# Side-chain swaps in a nanobody against a Rubricoccus marinus DUF4296 protein

The starting design was a 117-residue nanobody modelled against the helices of a DUF4296 domain-containing protein from Rubricoccus marinus.

Target: MKTPLALSTMLLLAACGESPEASGEEGAVPTDTTLAIILADLHLADARAETTGEPLDSLRALAFAHHGTDSVAVERRLREHSEQPEDVSALFGAVQDILRRPTTQTP

Starting binder: QVQLQESGGGLVEAGGSLRLSCLGSGLLLLLLDMGWFRQAPGKEREFVASISPFTGDTNYADSVKGRFTISRDNAKNTVYLQMSSLKPEDTAVYYCAGQRFNGRRVWGQGTQVTVSS

Numbering is sequential along each chain, without an antibody scheme. In CDR1, Leu28, Leu30 and Leu31 covered target Leu78, Ser82, Val88 and Phe92. In CDR2, Pro53 met target His43, and Phe54 lay in a largely hydrophobic patch beside it. In CDR3, Arg100 and Phe101 engaged the region around target Arg60 and Glu75.

All structures and outcomes came from computational prediction, not measurement. Each design was built from and compared with the best so far, called the reference.

## Ser52Arg + Gln99Asn

Binder Ser52 grazed target His43, and Gln99 grazed target Leu56 and Arg60. With these swaps, predicted binding was about the same, and the reference stood. Arg52 packed against target His43 and Ala47 and formed a salt bridge with Glu50. A new approach of binder Asp33 to the like-charged target Asp46 may have offset this.

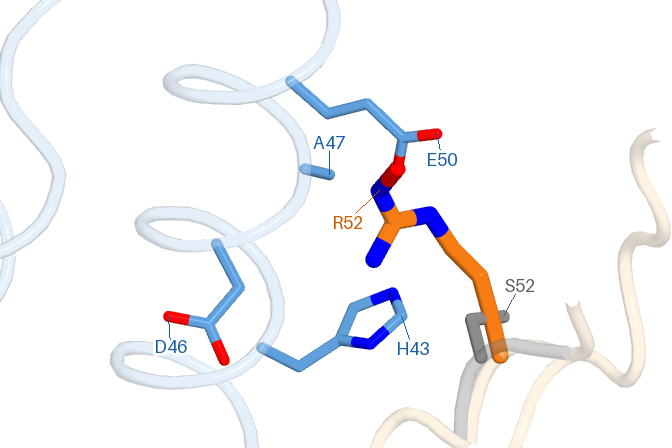
Ser52Arg, with the old side chain gray, the new one orange, and target His43, Asp46, Ala47 and Glu50 blue. Each close-up shows one of several predicted models, with close polar atoms joined by dashes; the discussion ignores those that don't recur across predictions.

## Pro53Gly + Phe101Leu

Binder Pro53 rested on target His43, and Phe101 on target Leu39, Leu42, Ser71, Glu75 and Leu78. The variant was predicted to bind far less tightly and could not be placed reliably. A looser CDR2 or altered CDR3 packing could have been responsible.

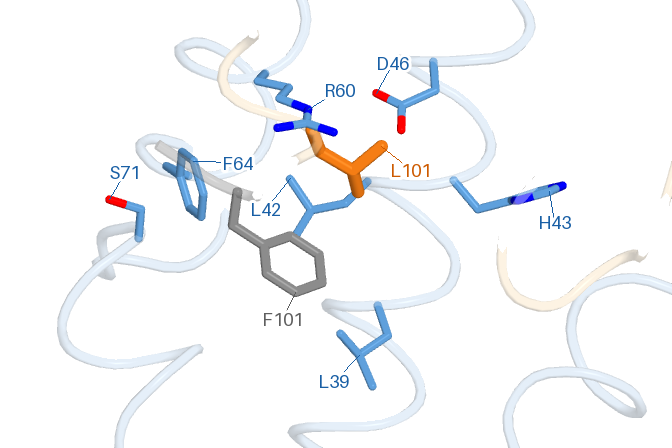
Phe101Leu overlaid on the reference pose, near target Leu39, Leu42 and Ser71.

## Leu28Val + Ser52Val + Thr55Arg

Binder Leu28 contacted target Ser82 and Val88, while Ser52 and Thr55 skimmed target His43. The modelled binder engaged far less readily, with no dependable pose. Shortening residue 28 may have cost packing, although no swap was isolated.

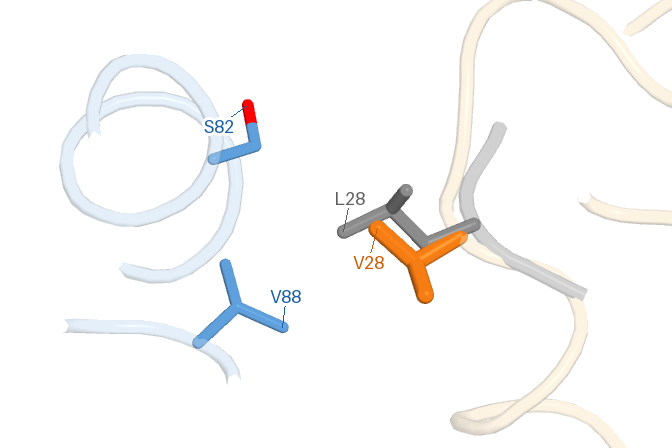
Leu28Val overlaid on the reference pose, beside target Ser82 and Val88.

## Phe54Ile + Gln99Tyr

Binder Phe54 lay against target Leu39, His43, Phe92, Val95 and Leu99, whereas Gln99 was peripheral. The prediction was for much worse binding. No convincing complex emerged, possibly because isoleucine could not cover the ring's broad footprint.

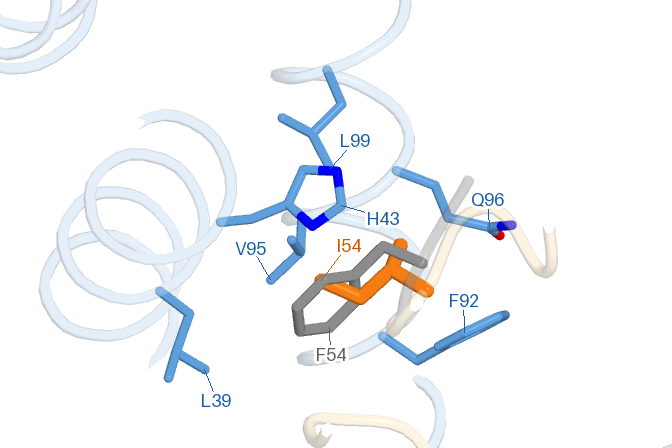
Phe54Ile among target His43, Phe92, Val95 and Leu99.

## Leu27Pro + Ser52Arg

Binder Leu27 had no stable contact, and Ser52 only brushed target His43. The pair was predicted to be strongly beneficial and became the reference.

Pro27 packed against target Ser82, Pro85 and Val88, and binder Leu31 moved from target Leu78 to Val88 and Phe92. Arg52 hydrogen-bonded to target His43, lay along Asp46 and Ala47, and paired with Glu50. Since Ser52Arg had brought no gain alongside Gln99Asn, proline plausibly mattered, perhaps by shaping CDR1, either alone or together with the arginine.

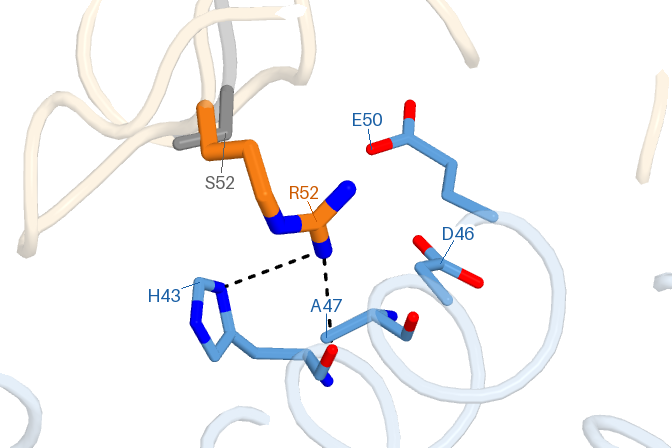
Ser52Arg beside target His43, Asp46, Ala47 and Glu50.

## Leu30Phe + Leu31Ile

Both binder leucines sat on target Val88 and Phe92. With these swaps, predicted binding was severely compromised. Neither new residue held a steady contact, and binder Pro27 lost target Pro85 and Val88. This patch apparently needed the right shape as well as hydrophobicity.

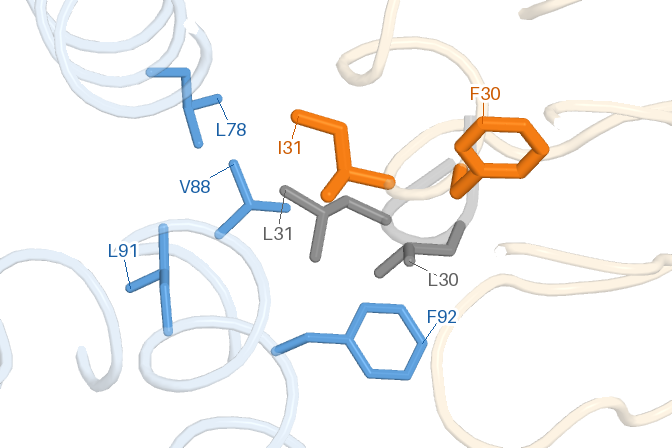
Leu30Phe + Leu31Ile near target Leu78, Val88, Leu91 and Phe92.

## Leu28Tyr + Leu31Tyr

Binder Leu28 touched target Leu78, Ser82 and Val88, and Leu31 touched target Val88 and Phe92. This variant was expected to bind far less tightly. Its placement was uncertain, and the bulky phenol rings may have crowded the patch.

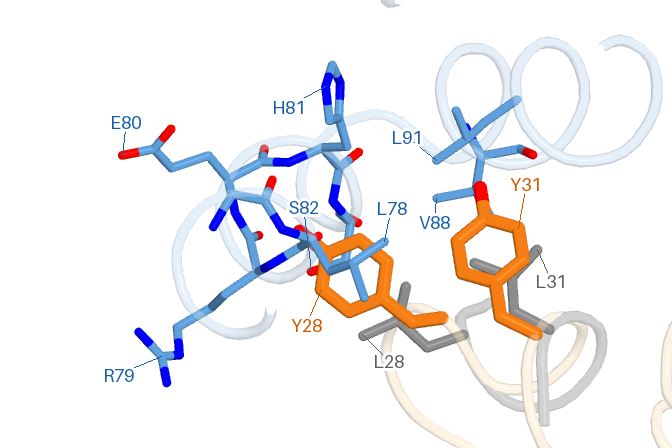
Leu28Tyr + Leu31Tyr overlaid on the reference pose, near target Leu78, Ser82 and Val88.

## Gly56Ile + Phe101Leu

Binder Gly56 had no steady partner, while Phe101 pressed on target Leu39, Leu42, Glu75 and Leu78. The binder was predicted to engage much less readily. Ile56 remained unengaged. Leu101 kept the backbone hydrogen bonds and reached target Val74 but lost Leu39 and Leu78. CDR1 contacts also fell away, suggesting poorer seating overall.

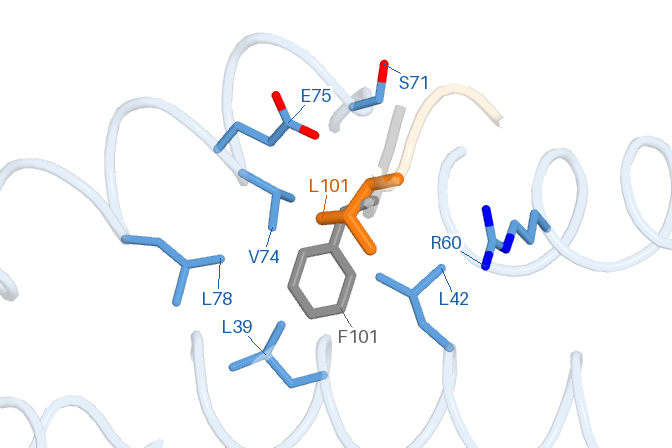
Phe101Leu among target Leu39, Leu42, Val74, Glu75 and Leu78.

## Leu31Val + Arg52Leu

Binder Leu31 met target Val88 and Phe92, and Arg52 bonded to target His43 and Glu50. Far worse binding was the forecast, with no trustworthy pose. Leucine could supply neither arginine's charge nor its side-chain hydrogen bonds, and the shorter valine may have added to the loss.

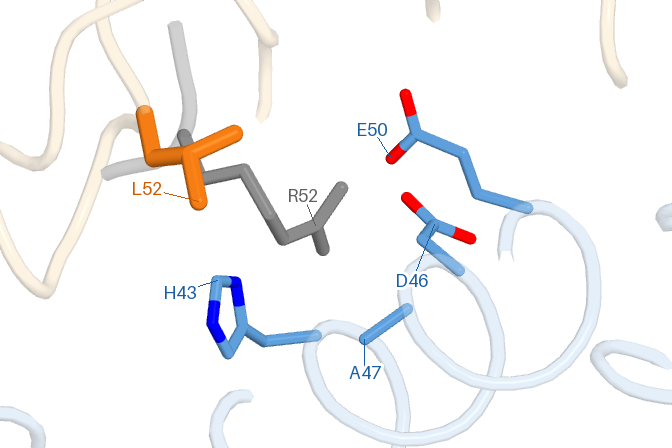
Arg52Leu beside target His43, Asp46, Ala47 and Glu50.

## Phe54Tyr + Arg100Glu + Phe101Ile

Binder Phe54 covered target His43, Phe92, Val95 and Leu99. Arg100 formed a salt bridge with target Glu75, and Phe101 lay among target Leu39, Leu42 and Leu78. The combination was computed to be beneficial and became the reference.

Tyr54 preserved the ring's contacts. Ile101 packed against target Leu42, Phe64, Val74 and Leu78, and binder Asn102 exchanged a backbone hydrogen bond to target Glu75 for a side-chain one. These changes may have outweighed losing the salt bridge and placing Glu100 near that same acid.

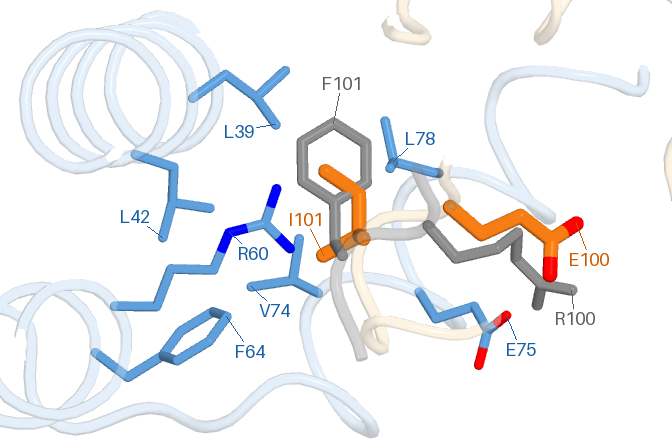
Arg100Glu + Phe101Ile near target Leu42, Arg60, Phe64, Val74 and Glu75.

## Leu30Ile + Arg105Tyr

Binder Leu30 rested on target Val88 and Phe92, while Arg105 made no lasting contact. After these swaps, expected binding was badly impaired. The complex could not be modelled confidently, so contacts offered no explanation.

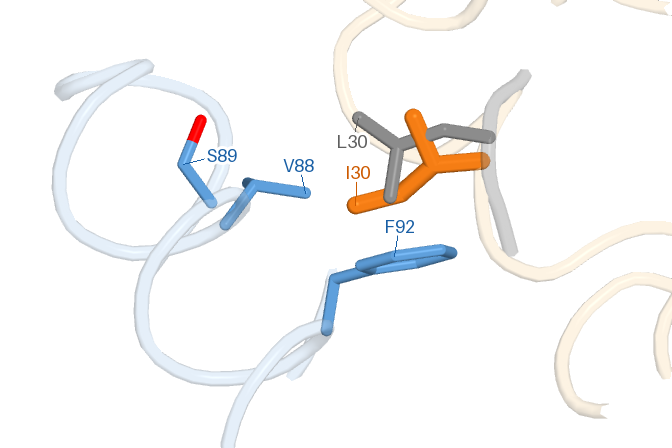
Leu30Ile overlaid on the reference pose, beside target Val88, Ser89 and Phe92.

## Leu28Val + Tyr54Lys + Arg104Asn

Binder Leu28 lay on target Leu78, Ser82 and Val88, Tyr54 covered the patch around target Val95, and Arg104 grazed target Glu75. The variant was predicted to bind far more weakly and lacked a reliable pose. Lysine's charge probably suited that hydrophobic patch poorly, although the other swaps may have contributed.

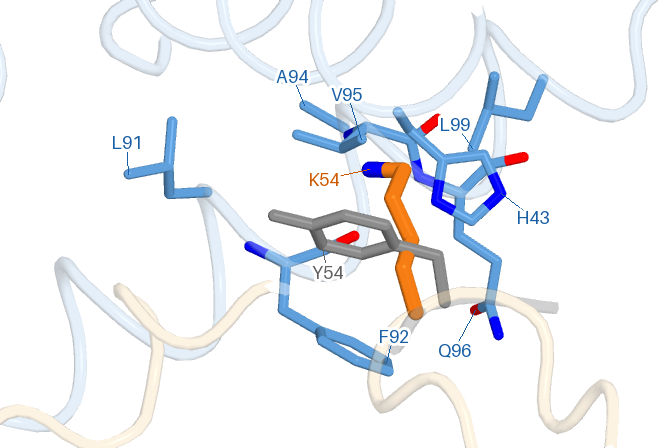
Tyr54Lys overlaid on the reference pose, near target His43, Phe92, Val95 and Leu99.

## Pro27Leu + Leu30Ile + Leu31Pro

Binder Pro27 contacted target Ser82, Pro85 and Val88, and both leucines contacted target Val88 and Phe92. The modelled binder attached far less readily, and its pose shifted. Ile30 retained its partners, but Leu27 disengaged and Pro31 only skimmed target Leu39 and Leu78, suggesting that relocating the proline distorted CDR1.

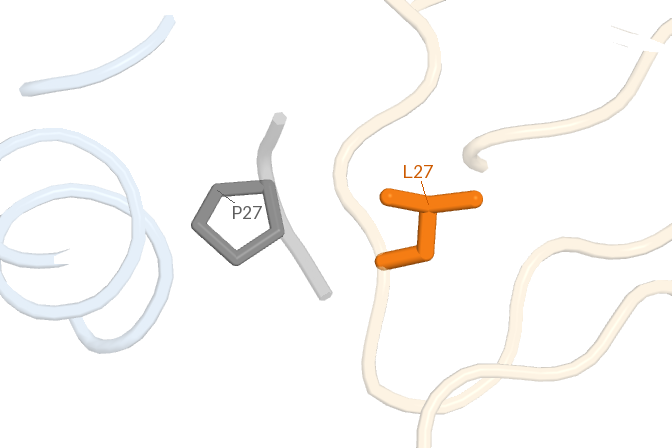
Pro27Leu with the earlier binder overlaid on the new pose, and no target residue near enough to draw.

## Leu30Ile + Asp57Ser

Binder Leu30 sat against target Val88 and Phe92, and Asp57 had no stable partner. Better binding was predicted, and this design became the reference. Ile30 touched the same residues and Ser57 stayed free, so the contacts did not explain the gain. The result did suggest that the earlier losses involving Leu30Ile depended on its companion swaps.

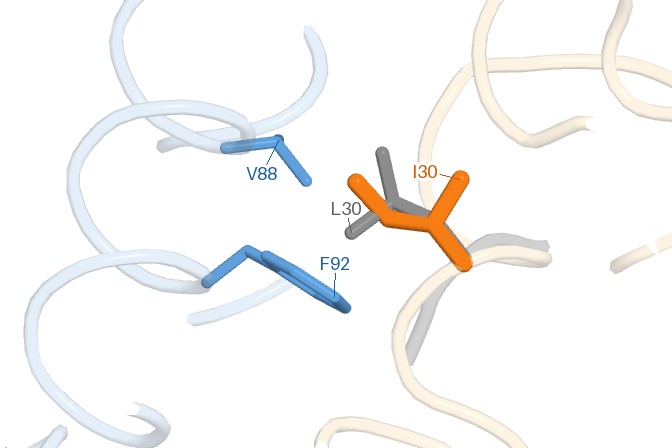
Leu30Ile beside target Val88 and Phe92.

## Ile101Thr + Asn102Val + Gly103Arg

Binder Ile101 nestled among target Leu42, Phe64, Val74 and Leu78, Asn102 hydrogen-bonded to target Glu75, and Gly103 brushed target Arg60. The set was predicted to be highly detrimental, leaving no credible pose. A hydroxyl in the hydrophobic pocket and the loss of asparagine's amide were both plausible causes.

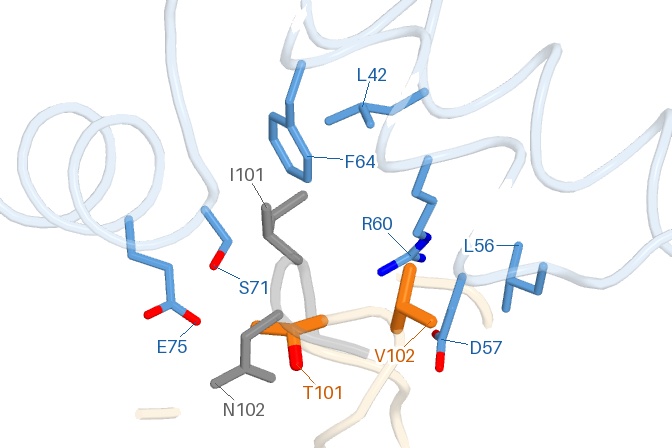
Ile101Thr + Asn102Val overlaid on the reference pose, near target Leu42, Arg60, Phe64 and Glu75.

## Asp33Ser + Asn102Ser

Binder Asp33 lay near the like-charged target Asp46, and Asn102 bonded to and packed against target Glu75. With both replaced, predicted binding fell sharply. Ser102 still hydrogen-bonded to target Glu75, but the pose moved and binder Pro27 and Leu28 lost contacts. Any relief of charge repulsion apparently failed to compensate.

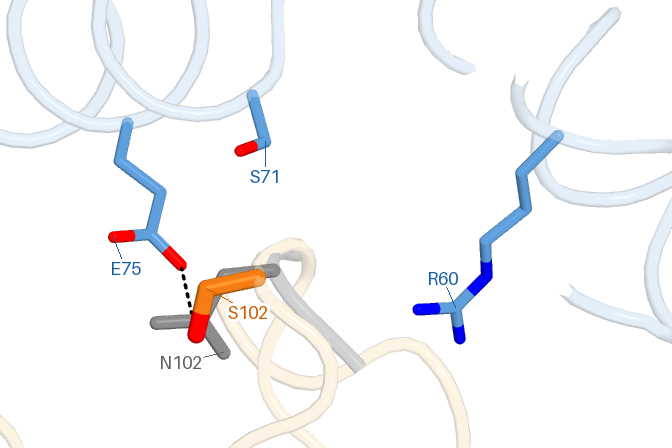
Asn102Ser near target Arg60, Ser71 and Glu75.

## Pro27Gln + Pro53Leu + Gly103Ser

Binder Pro27 rested on target Ser82, Pro85 and Val88, while Pro53 and Gly103 lightly touched target His43 and Arg60, respectively. The variant was expected to bind much less tightly, and its position was unresolved. Replacing prolines and a glycine may have changed the conformations of the loops.

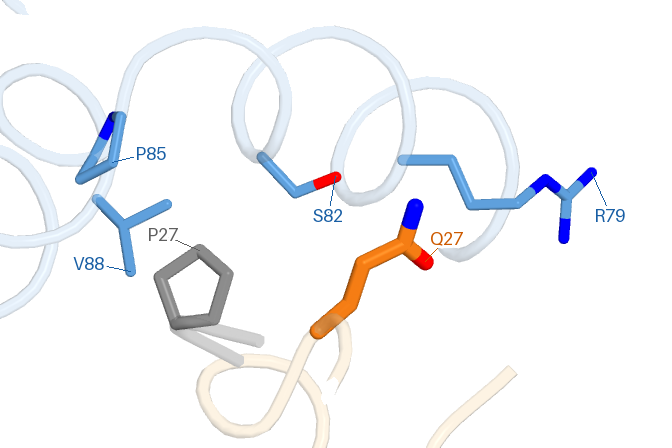
Pro27Gln overlaid on the reference pose, beside target Ser82, Pro85 and Val88.

## Leu31Val + Thr55Gln + Asn102His

Binder Leu31 met target Val88 and Phe92, Thr55 grazed target His43, and Asn102 bonded to target Glu75. The binder was computed to engage far less readily. Gln55 gained a hydrogen bond to target His43, but Val31 made only glancing contact, and His102 packed against target Ser71 and Glu75 without a hydrogen bond. Binder Arg52 also lost its salt bridge, and these losses probably dominated.

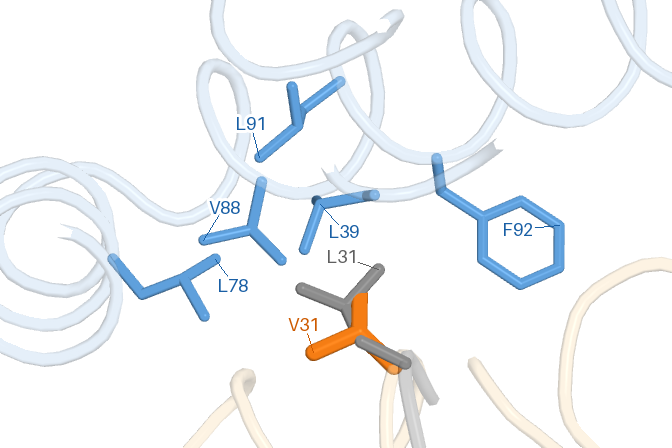
Leu31Val near target Leu78, Val88 and Phe92.

## Leu27Pro + Leu30Ile + Ser52Arg + Phe54Tyr + Asp57Ser + Arg100Glu + Phe101Ile

The best design overall carried these swaps. It had a confidently modelled interface and was predicted to bind far better than the start.

Final binder: QVQLQESGGGLVEAGGSLRLSCLGSGPLLILLDMGWFRQAPGKEREFVASIRPYTGSTNYADSVKGRFTISRDNAKNTVYLQMSSLKPEDTAVYYCAGQEINGRRVWGQGTQVTVSS

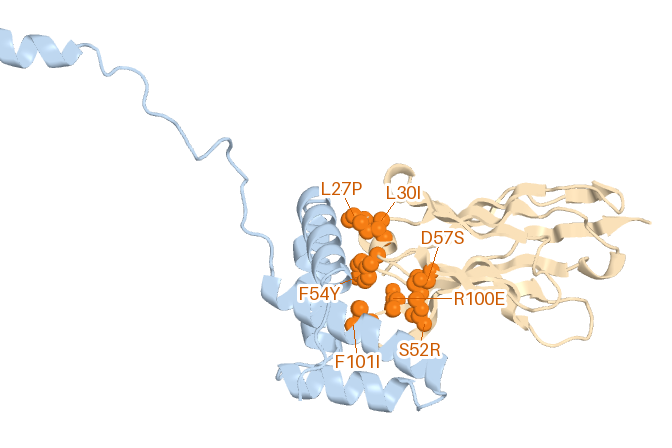
The final complex, with the target pale blue, the binder pale orange and the swapped side chains as orange spheres.

The predictions favored hydrophobic packing from all three binder loops. In CDR1, they preferred Pro27, leucines at 28 and 31, and isoleucine or leucine at 30, covering the target from Leu78 to Phe92. Position 54 suited an aromatic ring against target Phe92, Val95 and Leu99, and position 101 suited isoleucine or phenylalanine near target Leu42 and Leu78. The target's acids were best met by polar partners: binder Arg52 and Asn59 for Glu50, and binder Asn102 for Glu75.

The predictions disfavored designs with aromatic or shortened side chains in the CDR1 patch, leucine or valine at 52, no ring at 54, leucine or threonine at 101, or a replacement for Asn102. Because swaps always came in groups, these single-position preferences remained inferences.